An arginine stands on one of the target's helices, its charged tip and long, greasy stem offering a binder two kinds of chemistry. The target is an LPXTG cell wall anchor domain-containing protein from Bacteroidia, or possibly one domain of it. Every structure and outcome here is computed, with no laboratory measurement behind it.

The target reads: MKRNLFFVLLLGCAMGLMAQTEPLKQKLEIRLDSIGNANFKVSMTMNANQWQVWLQSVGNNPAVMKRMMERALPGYFLDDFDLQKNDMERSFEFIFKAYGVCEIDRHGKWIMNTEEKNADITTLSERKFMMVTMDTENNIQNTQYLDFPKEAKNIIISQDAYDNTQFEFDMASPGPQKGWMLWSGIGLLLLGGGWLAAGRLRK

The starting minibinder, 77 residues long, reads: MSPEEANRINERVALEMFDFFDENADEMTKEELREEMKELVDDIYDEEGVPVPESTELFMLGLLAFLLAHHPRFPRN

In silico complex, binder last:
């Protein structure tokens, strides 16, 4: 079972107890493409003390950040990791690509499942959505954005049989094939192994 | 201690915490894990001959919180 695409906690946990009167703000931007892959950007801006701790811990260790993302998103193949730092703004952007984040049902309907029960999603525009969550134990506010490509139409929010929030939509595919076989096959071939040994989770 | 040396030691800290958590989290409480992670950090820094920085203690606690948040036995929210 895949982990929650909308609930990715990054290294904000490492900063959580540093004398926080205001929550640490993490932003997650997810941009879906027309073939069912997604580009992720995780970013934060920090105060001077938080920035120094981050630089001394993981800020110069992108391999650790990569491994954290692989653990947070265990059902997906992740690639193209890039860490960009801006010392003047005390901010970073950690960028990567996730493959095969959509399913296509037997009727050709595209589905992207958040794996989050009753997710509180705000519609910002026809193809742009937002979710804000708060981790009160670690004092982290996580703001997540999801952008659909121009080819996505008739986007609706629904629930699967387990009450997980999902997006259902039509995709104007530029390719000749539609259906689960194409998207599943591309994802599996790119990974060379299909990492559906997802860190099944639950609670 | 130089920044490069601190980064190397903390990379080792992170990798060993990942391995320890993967091997033991199903059988331990949050409190037991915290104690073991603290001992792990102390041992690594003792091998290097330097005292544990406050920044590393905060890092260890944050990484443990991350690991707990993404493990099935310790539910999110």
């Amino acid at each position: 079972m895949k982990r929650n695409l909308f609930f990715v906690l990054l290294l904000g946990c490492a900063m959580g107890l540093m004398a926080q009167t205001e929550p640490l703000k993490q932003k997650l931007e997810i941009r879906l493409d027309s073939i069912g892959n997604a580009n992720f950007k995780v970013s934060m801006t920090m105060n001077a003390n938080q920035w120094q701790v981050w630089l001394q811990s993981v800020g110069n260790n992108p391999a650790v950040m990569k491994r954290m993302m692989e653990r947070a998103l265990p059902g997906y193949f992740l690639d193209d990791f890039d860490l960009q730092k801006n010392d003047m703004e005390r901010s970073f952007e950690f960028i990567f690509k996730a493959y095969g984040v959509c399913e296509i049902d037997r009727h050709g309907k595209w589905i992207m499942n958040t794996e989050e029960k009753n997710a509180d999603i705000t519609t910002l525009s026809e193809r742009k959505f937002m979710m804000v969550t708060m981790d009160t134990e670690n004092n982290i506010q996580n703001t997540q954005y999801l952008d659909f490509p121009k080819e996505a139409k008739n986007i609706i929010i629904s629930q699967d049989a387990y009450d997980n929030t999902q997006f259902e939509f039509d995709m104007a595919s530029p390719g000749p094939q539609k259906g689960w076989m194409l998207w599943s096959g591309i994802g599996l071939l790119l990974l060379g192994g299909g990492w559906l040994a997802a860190g099944r989770l639950r609670k | 201690m130089s920044p490069e040396e601190a980064n190397r030691i903390n990379e080792r800290v992170a990798l060993e915490m990942f391995d320890f958590f993967d091997e033991n989290a199903d059988e331990m409480t949050k409190e037991e894990l915290r104690e073991e992670m603290k001992e792990l950090v102390d041992d690594i820094y003792d091998e290097e001959g330097v005292p544990v920085p406050e920044s590393t203690e905060l890092f260890m606690l944050g990484l443990l919180a991350f690991l707990l948040a993404h493990h099935p036995r310790f539910p999110r929210n």

That arginine is Arg71. The binder's first helix runs from the target's Gln56 past Val64 to Arg67 and Arg71, while its third helix lies against the target's Val53, Val58, Met68 and residues near the N-terminus. Each trial makes replacements in the working design, the best binder so far.

What do Ala6→Arg, Met17→His and Leu58→Tyr do to predicted affinity? They lower it sharply. Ala6 and Met17, in the first helix, have no steady partners, whereas Leu58, in the third, rests on the target's Met18 and Val53. A bulkier tyrosine might crowd that spot, but the variant cannot be placed reliably, so the cause stays open.

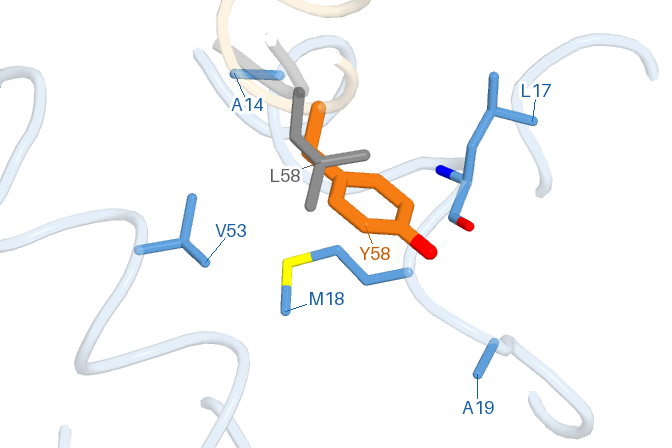
Leu58→Tyr, overlaid on the earlier pose near the target's Met18 and Val53, with the old side chain gray, the new orange and target residues blue. The close-ups each come from a single predicted structure, whose polar contacts are dashed; the text counts only contacts that most of the models share.

Should we expect Leu63→Glu, Phe66→Glu and Phe74→Ile to leave binding intact, or change it? Expect a change, much for the worse. In the third helix, Leu63 covers the target's Met68, and Phe66 nestles among its Leu9, Leu10, Met68, Arg71 and Ala72. The loop residue Phe74 has no regular partner. No convincing complex emerges, plausibly because charged glutamates are costly to bury on such an oily surface.

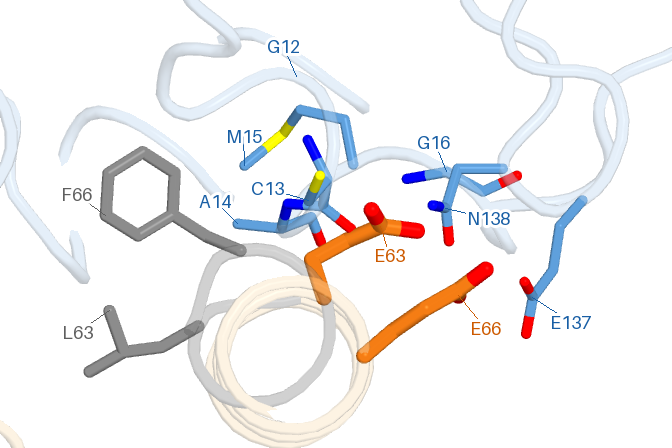
Phe66→Glu and Leu63→Glu, overlaid on the earlier pose near the target's Cys13, Met15 and Glu137.

Is a variant with Asn7→Phe, Leu63→Phe and Arg73→Glu predicted to bind better, worse or the same? Far worse. Asn7 only grazes the target around Gln56 and Asn61, and Arg73 sits unengaged in a loop. Phenylalanine keeps position 63 hydrophobic but may fit poorly against the target's Met68. With the pose uncertain, we cannot single out a replacement.

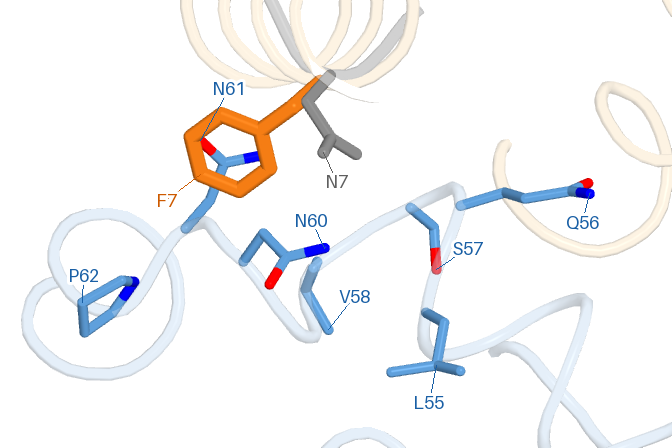
Asn7→Phe, overlaid on the earlier pose near the target's Gln56, Asn60 and Asn61.

How would we sum up the modelled effect of Asn7→Trp, Asn10→Gly and Lys30→His? Greatly reduced binding, again without a trustworthy pose. Asn10 hydrogen-bonds to the backbone of the target's Gln56; glycine has no side chain to offer and tends to loosen helices. Tryptophan may also be too large at position 7. Lys30, in the second helix, has no steady contact to lose.

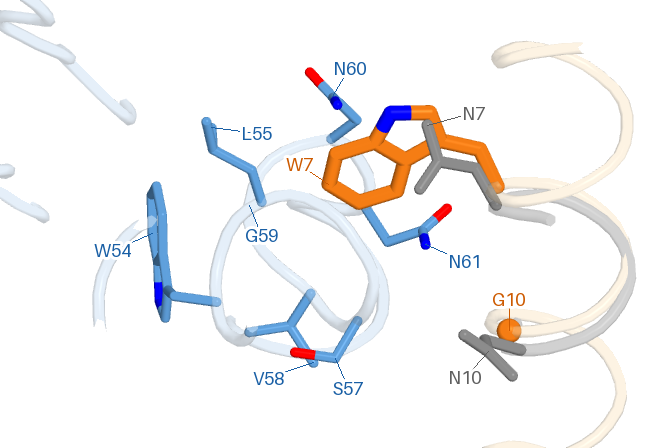
Asn7→Trp and Asn10→Gly, overlaid on the earlier pose near the target's Leu55, Asn60 and Asn61.

Are Phe18→Leu, Leu67→Met and His70→Leu likely to make the binder stickier? No, likely less sticky. Leu18, in the first helix, stays against the target's Arg67 and Arg71 and adds a backbone hydrogen bond with Arg71, but loses Met68. In the third helix, Met67 gives up leucine's contact with the target's Arg71, and Leu70 keeps its Ala72 but lets go of Leu9. Thinner packing probably explains the decline.

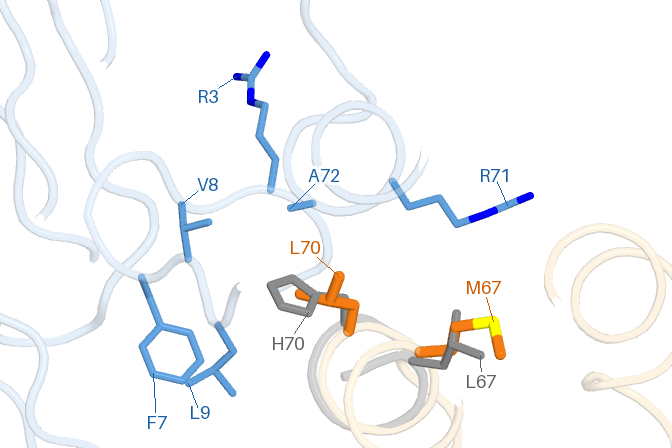
His70→Leu and Leu67→Met near the target's Leu9, Arg71 and Ala72.

What happens to computed affinity with Leu58→Tyr and Ala65→Arg? It falls steeply. Both enlarge side chains on the third helix, where Leu58 meets the target's Met18 and Val53 and little Ala65 meets its Cys13. Crowding is conceivable, but there is no dependable pose in which to check.

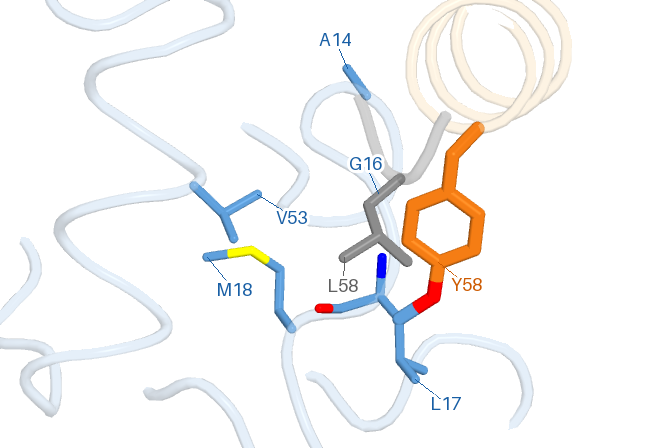
Leu58→Tyr near the target's Leu17, Met18 and Val53.

Do we expect Ala6→Arg, Asn7→Asp and Phe59→Met to preserve binding or alter it? To alter it, for the better. Where alanine had no partner, Arg6 lies along the target's Gln56 and hydrogen-bonds to its backbone. Asp7 turns a glancing touch into a backbone hydrogen bond with the target's Asn61. Met59 covers the target's Ser57 and Val58 as phenylalanine did, although the binder's Leu58 slips off Met18. The new polar contacts plausibly secure the start of the first helix, but credit belongs to the set. All three enter the working design.

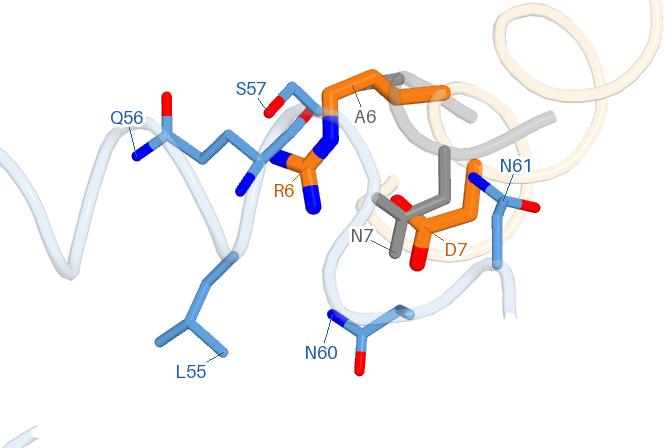
Asn7→Asp and Ala6→Arg near the target's Gln56, Asn60 and Asn61.

On this background, does the prediction make Leu58→Tyr with Ala65→Arg better, worse or the same? Much worse. Tyr58 keeps the target's Val53 and regains Met18, while Arg65 leans on its Leu17 and hydrogen-bonds to Asn138. The binder's Arg76 leaves the target's Phe7, but the contacts do not explain so large a drop.

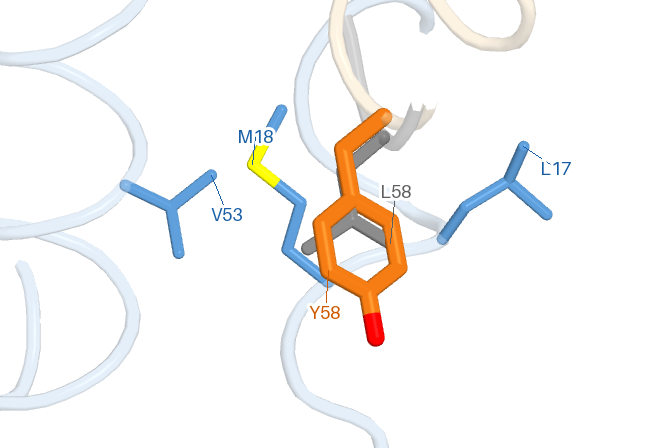
Leu58→Tyr near the target's Leu17, Met18 and Val53.

What is the predicted consequence of Ala14→Gly, Ala65→Arg and Leu67→Asn? Heavily reduced binding. The binder takes up a different pose: Arg65 hydrogen-bonds to the backbone of the target's Gly75 and Gly100, and Asn67 merely brushes its Ile104. Glycine removes the methyl group with which Ala14 touches the target's Val64, which may help unseat the first helix.

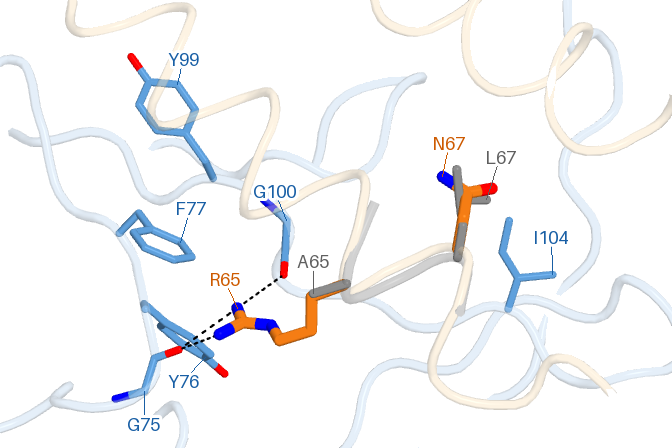
Ala65→Arg and Leu67→Asn, with the old binder overlaid on the new pose, near the target's Gly75, Gly100 and Ile104.

Would Glu11→Val, Leu63→Ala and Arg76→Phe be expected to tighten the grip? No, to weaken it greatly, and no credible pose remains. Glu11 skims the target near Asn61, and the loop residue Arg76 rests on its Phe7. Alanine is probably too short to replace Leu63 against the target's Met68. Charged, larger and smaller substitutes for this leucine have all fared badly, though always in company.

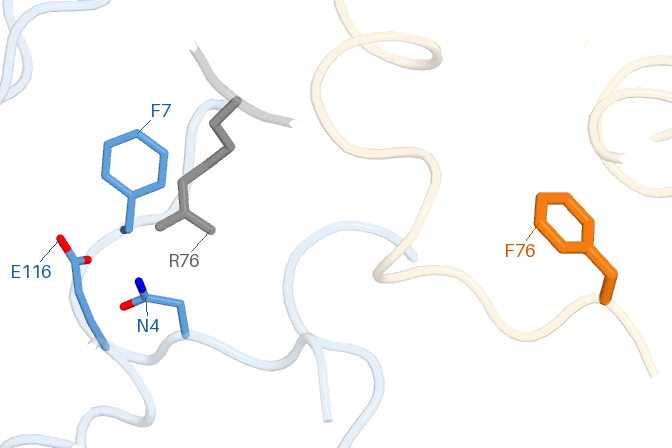
Arg76→Phe, overlaid on the earlier pose near the target's Asn4, Phe7 and Glu116.

What do Glu11→Tyr, Phe18→Asp and Asn77→Arg do to modelled affinity? They cut it severely. Asp18 forms salt bridges with the target's Arg67 and Arg71 but abandons Val64. Tyr11 settles on the target's Ala63, and the terminal Arg77 hardly engages. Meanwhile, the binder's Arg6 and Asn10 both release Gln56. Apparently the new charge pairs cannot make up for the lost ring and hydrogen bonds.

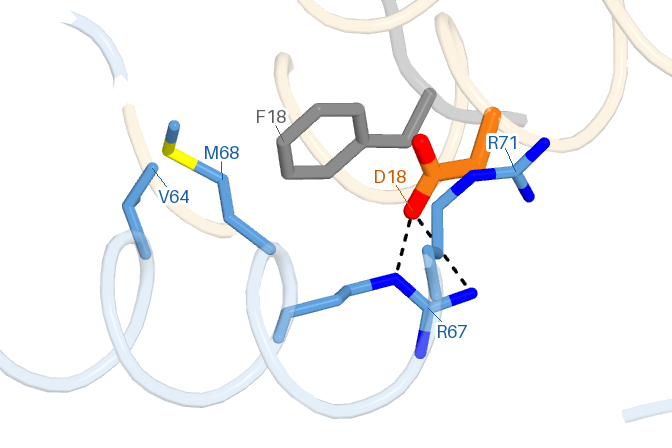
Phe18→Asp near the target's Val64, Arg67 and Arg71.

Should Leu61→Glu and Ala65→Arg change predicted binding, or leave it intact? They leave it essentially intact. Glu61, previously a disengaged leucine in the third helix, just grazes the target's Cys13, and Arg65, like alanine, makes only light contact. The binder's Asp22 gains a salt bridge with the target's Arg67 as Phe66 loses Ala72. So arginine can be tolerated at position 65, but the working design stays as it is.

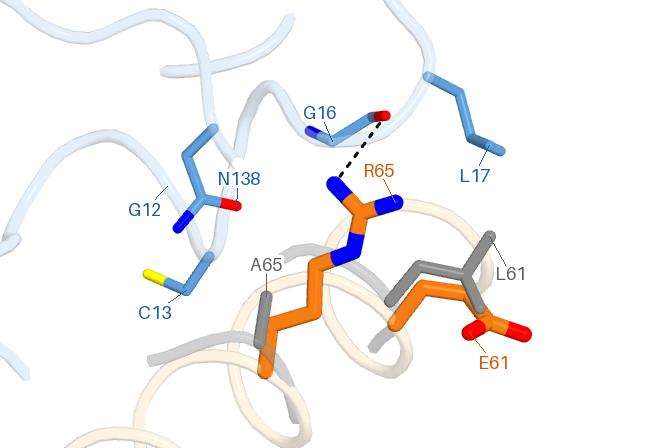
Ala65→Arg and Leu61→Glu near the target's Gly12, Cys13 and Asn138.

Is Leu61→Glu with Leu67→Asn computed to be better, worse or the same? Better. Leucine simply lies against the target's Arg71, whereas Asn67 hydrogen-bonds to it, an amide oxygen being a natural acceptor for arginine. The binder's Glu11, Leu15 and Phe18 pick up the target's Asn61, Val64 and Arg71, respectively, though Phe66 loses Ala72 and Arg76 loses Phe7. Glu61 has no steady partner, making Asn67 the likelier contributor, but it is never tested alone and did appear in the displaced variant with Gly14. Both replacements are carried forward.

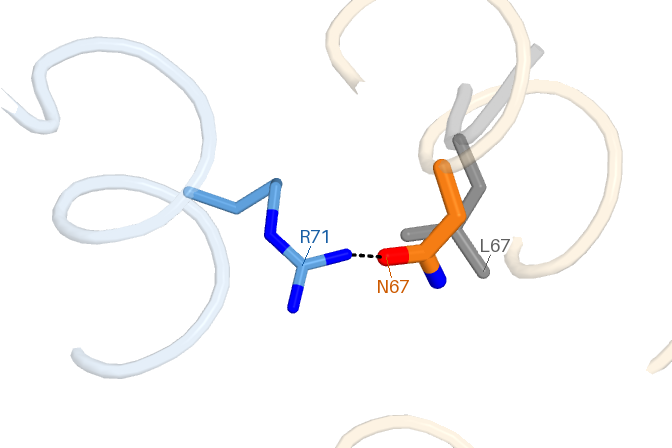
Leu67→Asn beside the target's Arg71.

How do we summarise the computed effect of Ile9→Leu and Tyr45→Phe? Binding is about unaltered. These conservative replacements, in the first and second helices, have no lasting contact with the target before or after. The binder's Leu15 drifts off the target's Val64 at no evident cost. Neither is kept.

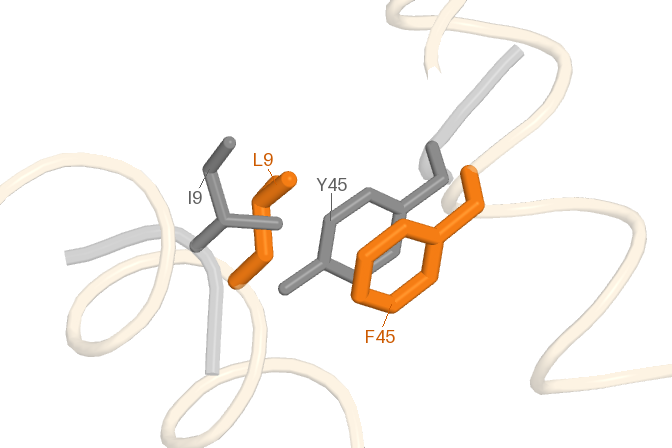
Ile9→Leu and Tyr45→Phe, with no target residue close enough to be drawn.

Are Leu58→Tyr and Ala65→Arg likely to make the present working design stickier? No, likely unchanged. Tyr58 again adds the target's Met18 to Val53, and Arg65 again reaches its Leu17 and Asn138. The same contacts accompanied a large predicted loss before Glu61 and Asn67 arrived, so the effect seems to depend on background in a way they do not explain. The pair is not adopted.

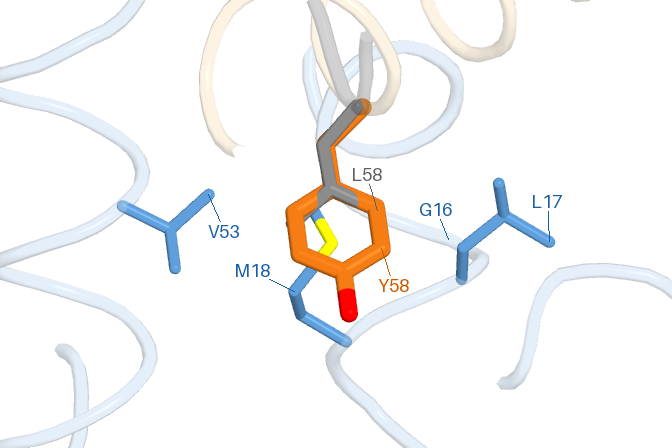
Leu58→Tyr near the target's Gly16, Leu17, Met18 and Val53.

What do Val50→Leu and Leu58→Tyr do to expected affinity? Nothing meaningful. Position 50, in a loop, stays clear of the target. The pose shifts, and Tyr58 keeps the target's Val53 while adding Gly16. The ring evidently finds room without bringing a benefit, and the working design stands.

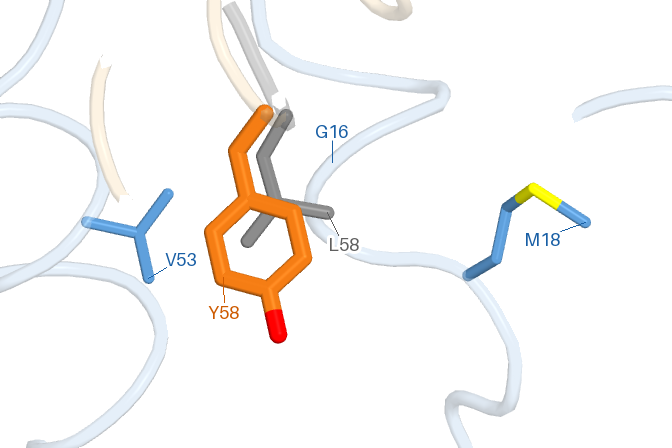
Leu58→Tyr near the target's Gly16, Met18 and Val53.

Should we expect Asn67→Thr and Pro72→Ser to maintain binding or change it? To change it, for the worse. Thr67 scarcely reaches the target's Arg71, and the hydrogen bond disappears; loop position 72 has no partner either way. The binder shifts, its Glu11 gaining a salt bridge with the target's Arg67 while Arg6 and Asn10 lose Gln56. Threonine may be too short, or removing proline may loosen the loop.

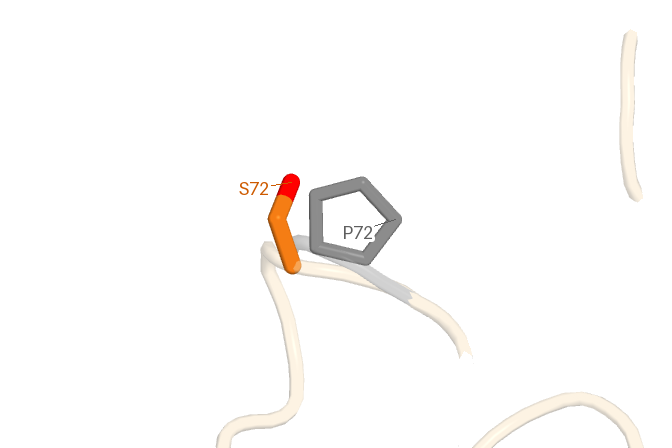
Pro72→Ser, with the old binder overlaid on the new pose and no target residue close enough to be drawn.

Is a variant with Arg6→Lys, Asp7→Gln and Leu58→Trp predicted to be better, worse or the same? Worse. Lys6 keeps the charge but loses arginine's hold on the target's Gln56, suggesting that the flat, hydrogen-bonding guanidinium matters. Gln7 bonds to the backbone of the target's Asn60 in place of the bond with Asn61, and Trp58 trades its Val53 for Met18. Any of these could contribute.

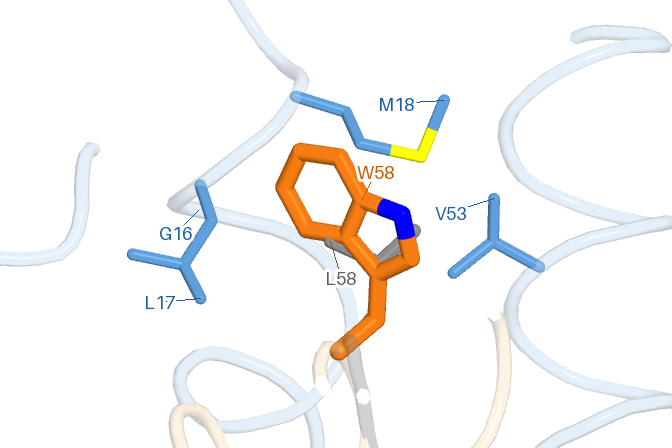
Leu58→Trp near the target's Gly16, Met18 and Val53.

The best design overall carries Ala6→Arg, Asn7→Asp, Phe59→Met, Leu61→Glu and Leu67→Asn. It is predicted to bind far better than the starting design, with a confidently modelled interface.

Its sequence reads: MSPEERDRINERVALEMFDFFDENADEMTKEELREEMKELVDDIYDEEGVPVPESTELMMEGLLAFNLAHHPRFPRN

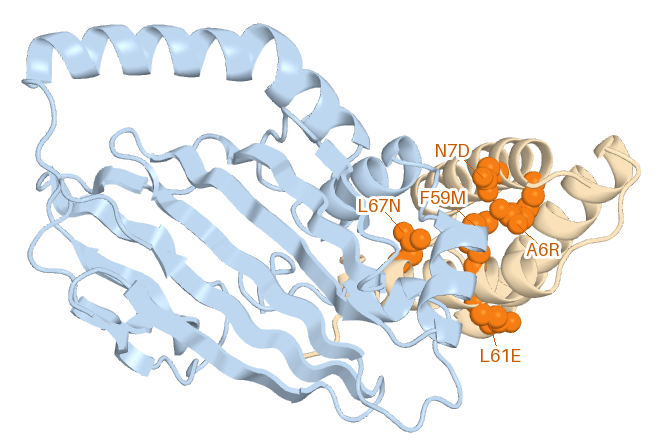
The final complex, with the target pale blue, the binder pale orange and side chains that differ from the start as orange spheres.

So what does this target want? The predictions favor a hydrophobic centre with well-placed polar groups around it. In the centre, the binder's Phe18, Leu63 and Phe66 cover the target's Met68, and both rings also lie against Arg71. Binder residues Ala14 and Leu15 meet the target's Val64, while Leu58 and Met59 supply nonpolar contact with its Val53 and Val58.

At one end, the predictions favor the binder's Arg6, Asp7 and Asn10, hydrogen-bonding with the target at Gln56 and Asn61. At the other, they favor Asn67 bonding to the target's Arg71, Asp22 pairing with its Arg67 and Arg71, and His70 lying against its Leu10 and Ala72.

With the caution that replacements always come in groups, the predictions argue against acidic residues at binder positions 18, 63 and 66, resizing Leu63, glycine at 10 or 14, and large rings at 7. Extra bulk at 58 or 65 brings no predicted gain, and new salt bridges are a poor bargain when the hold on the target's Gln56 is lost.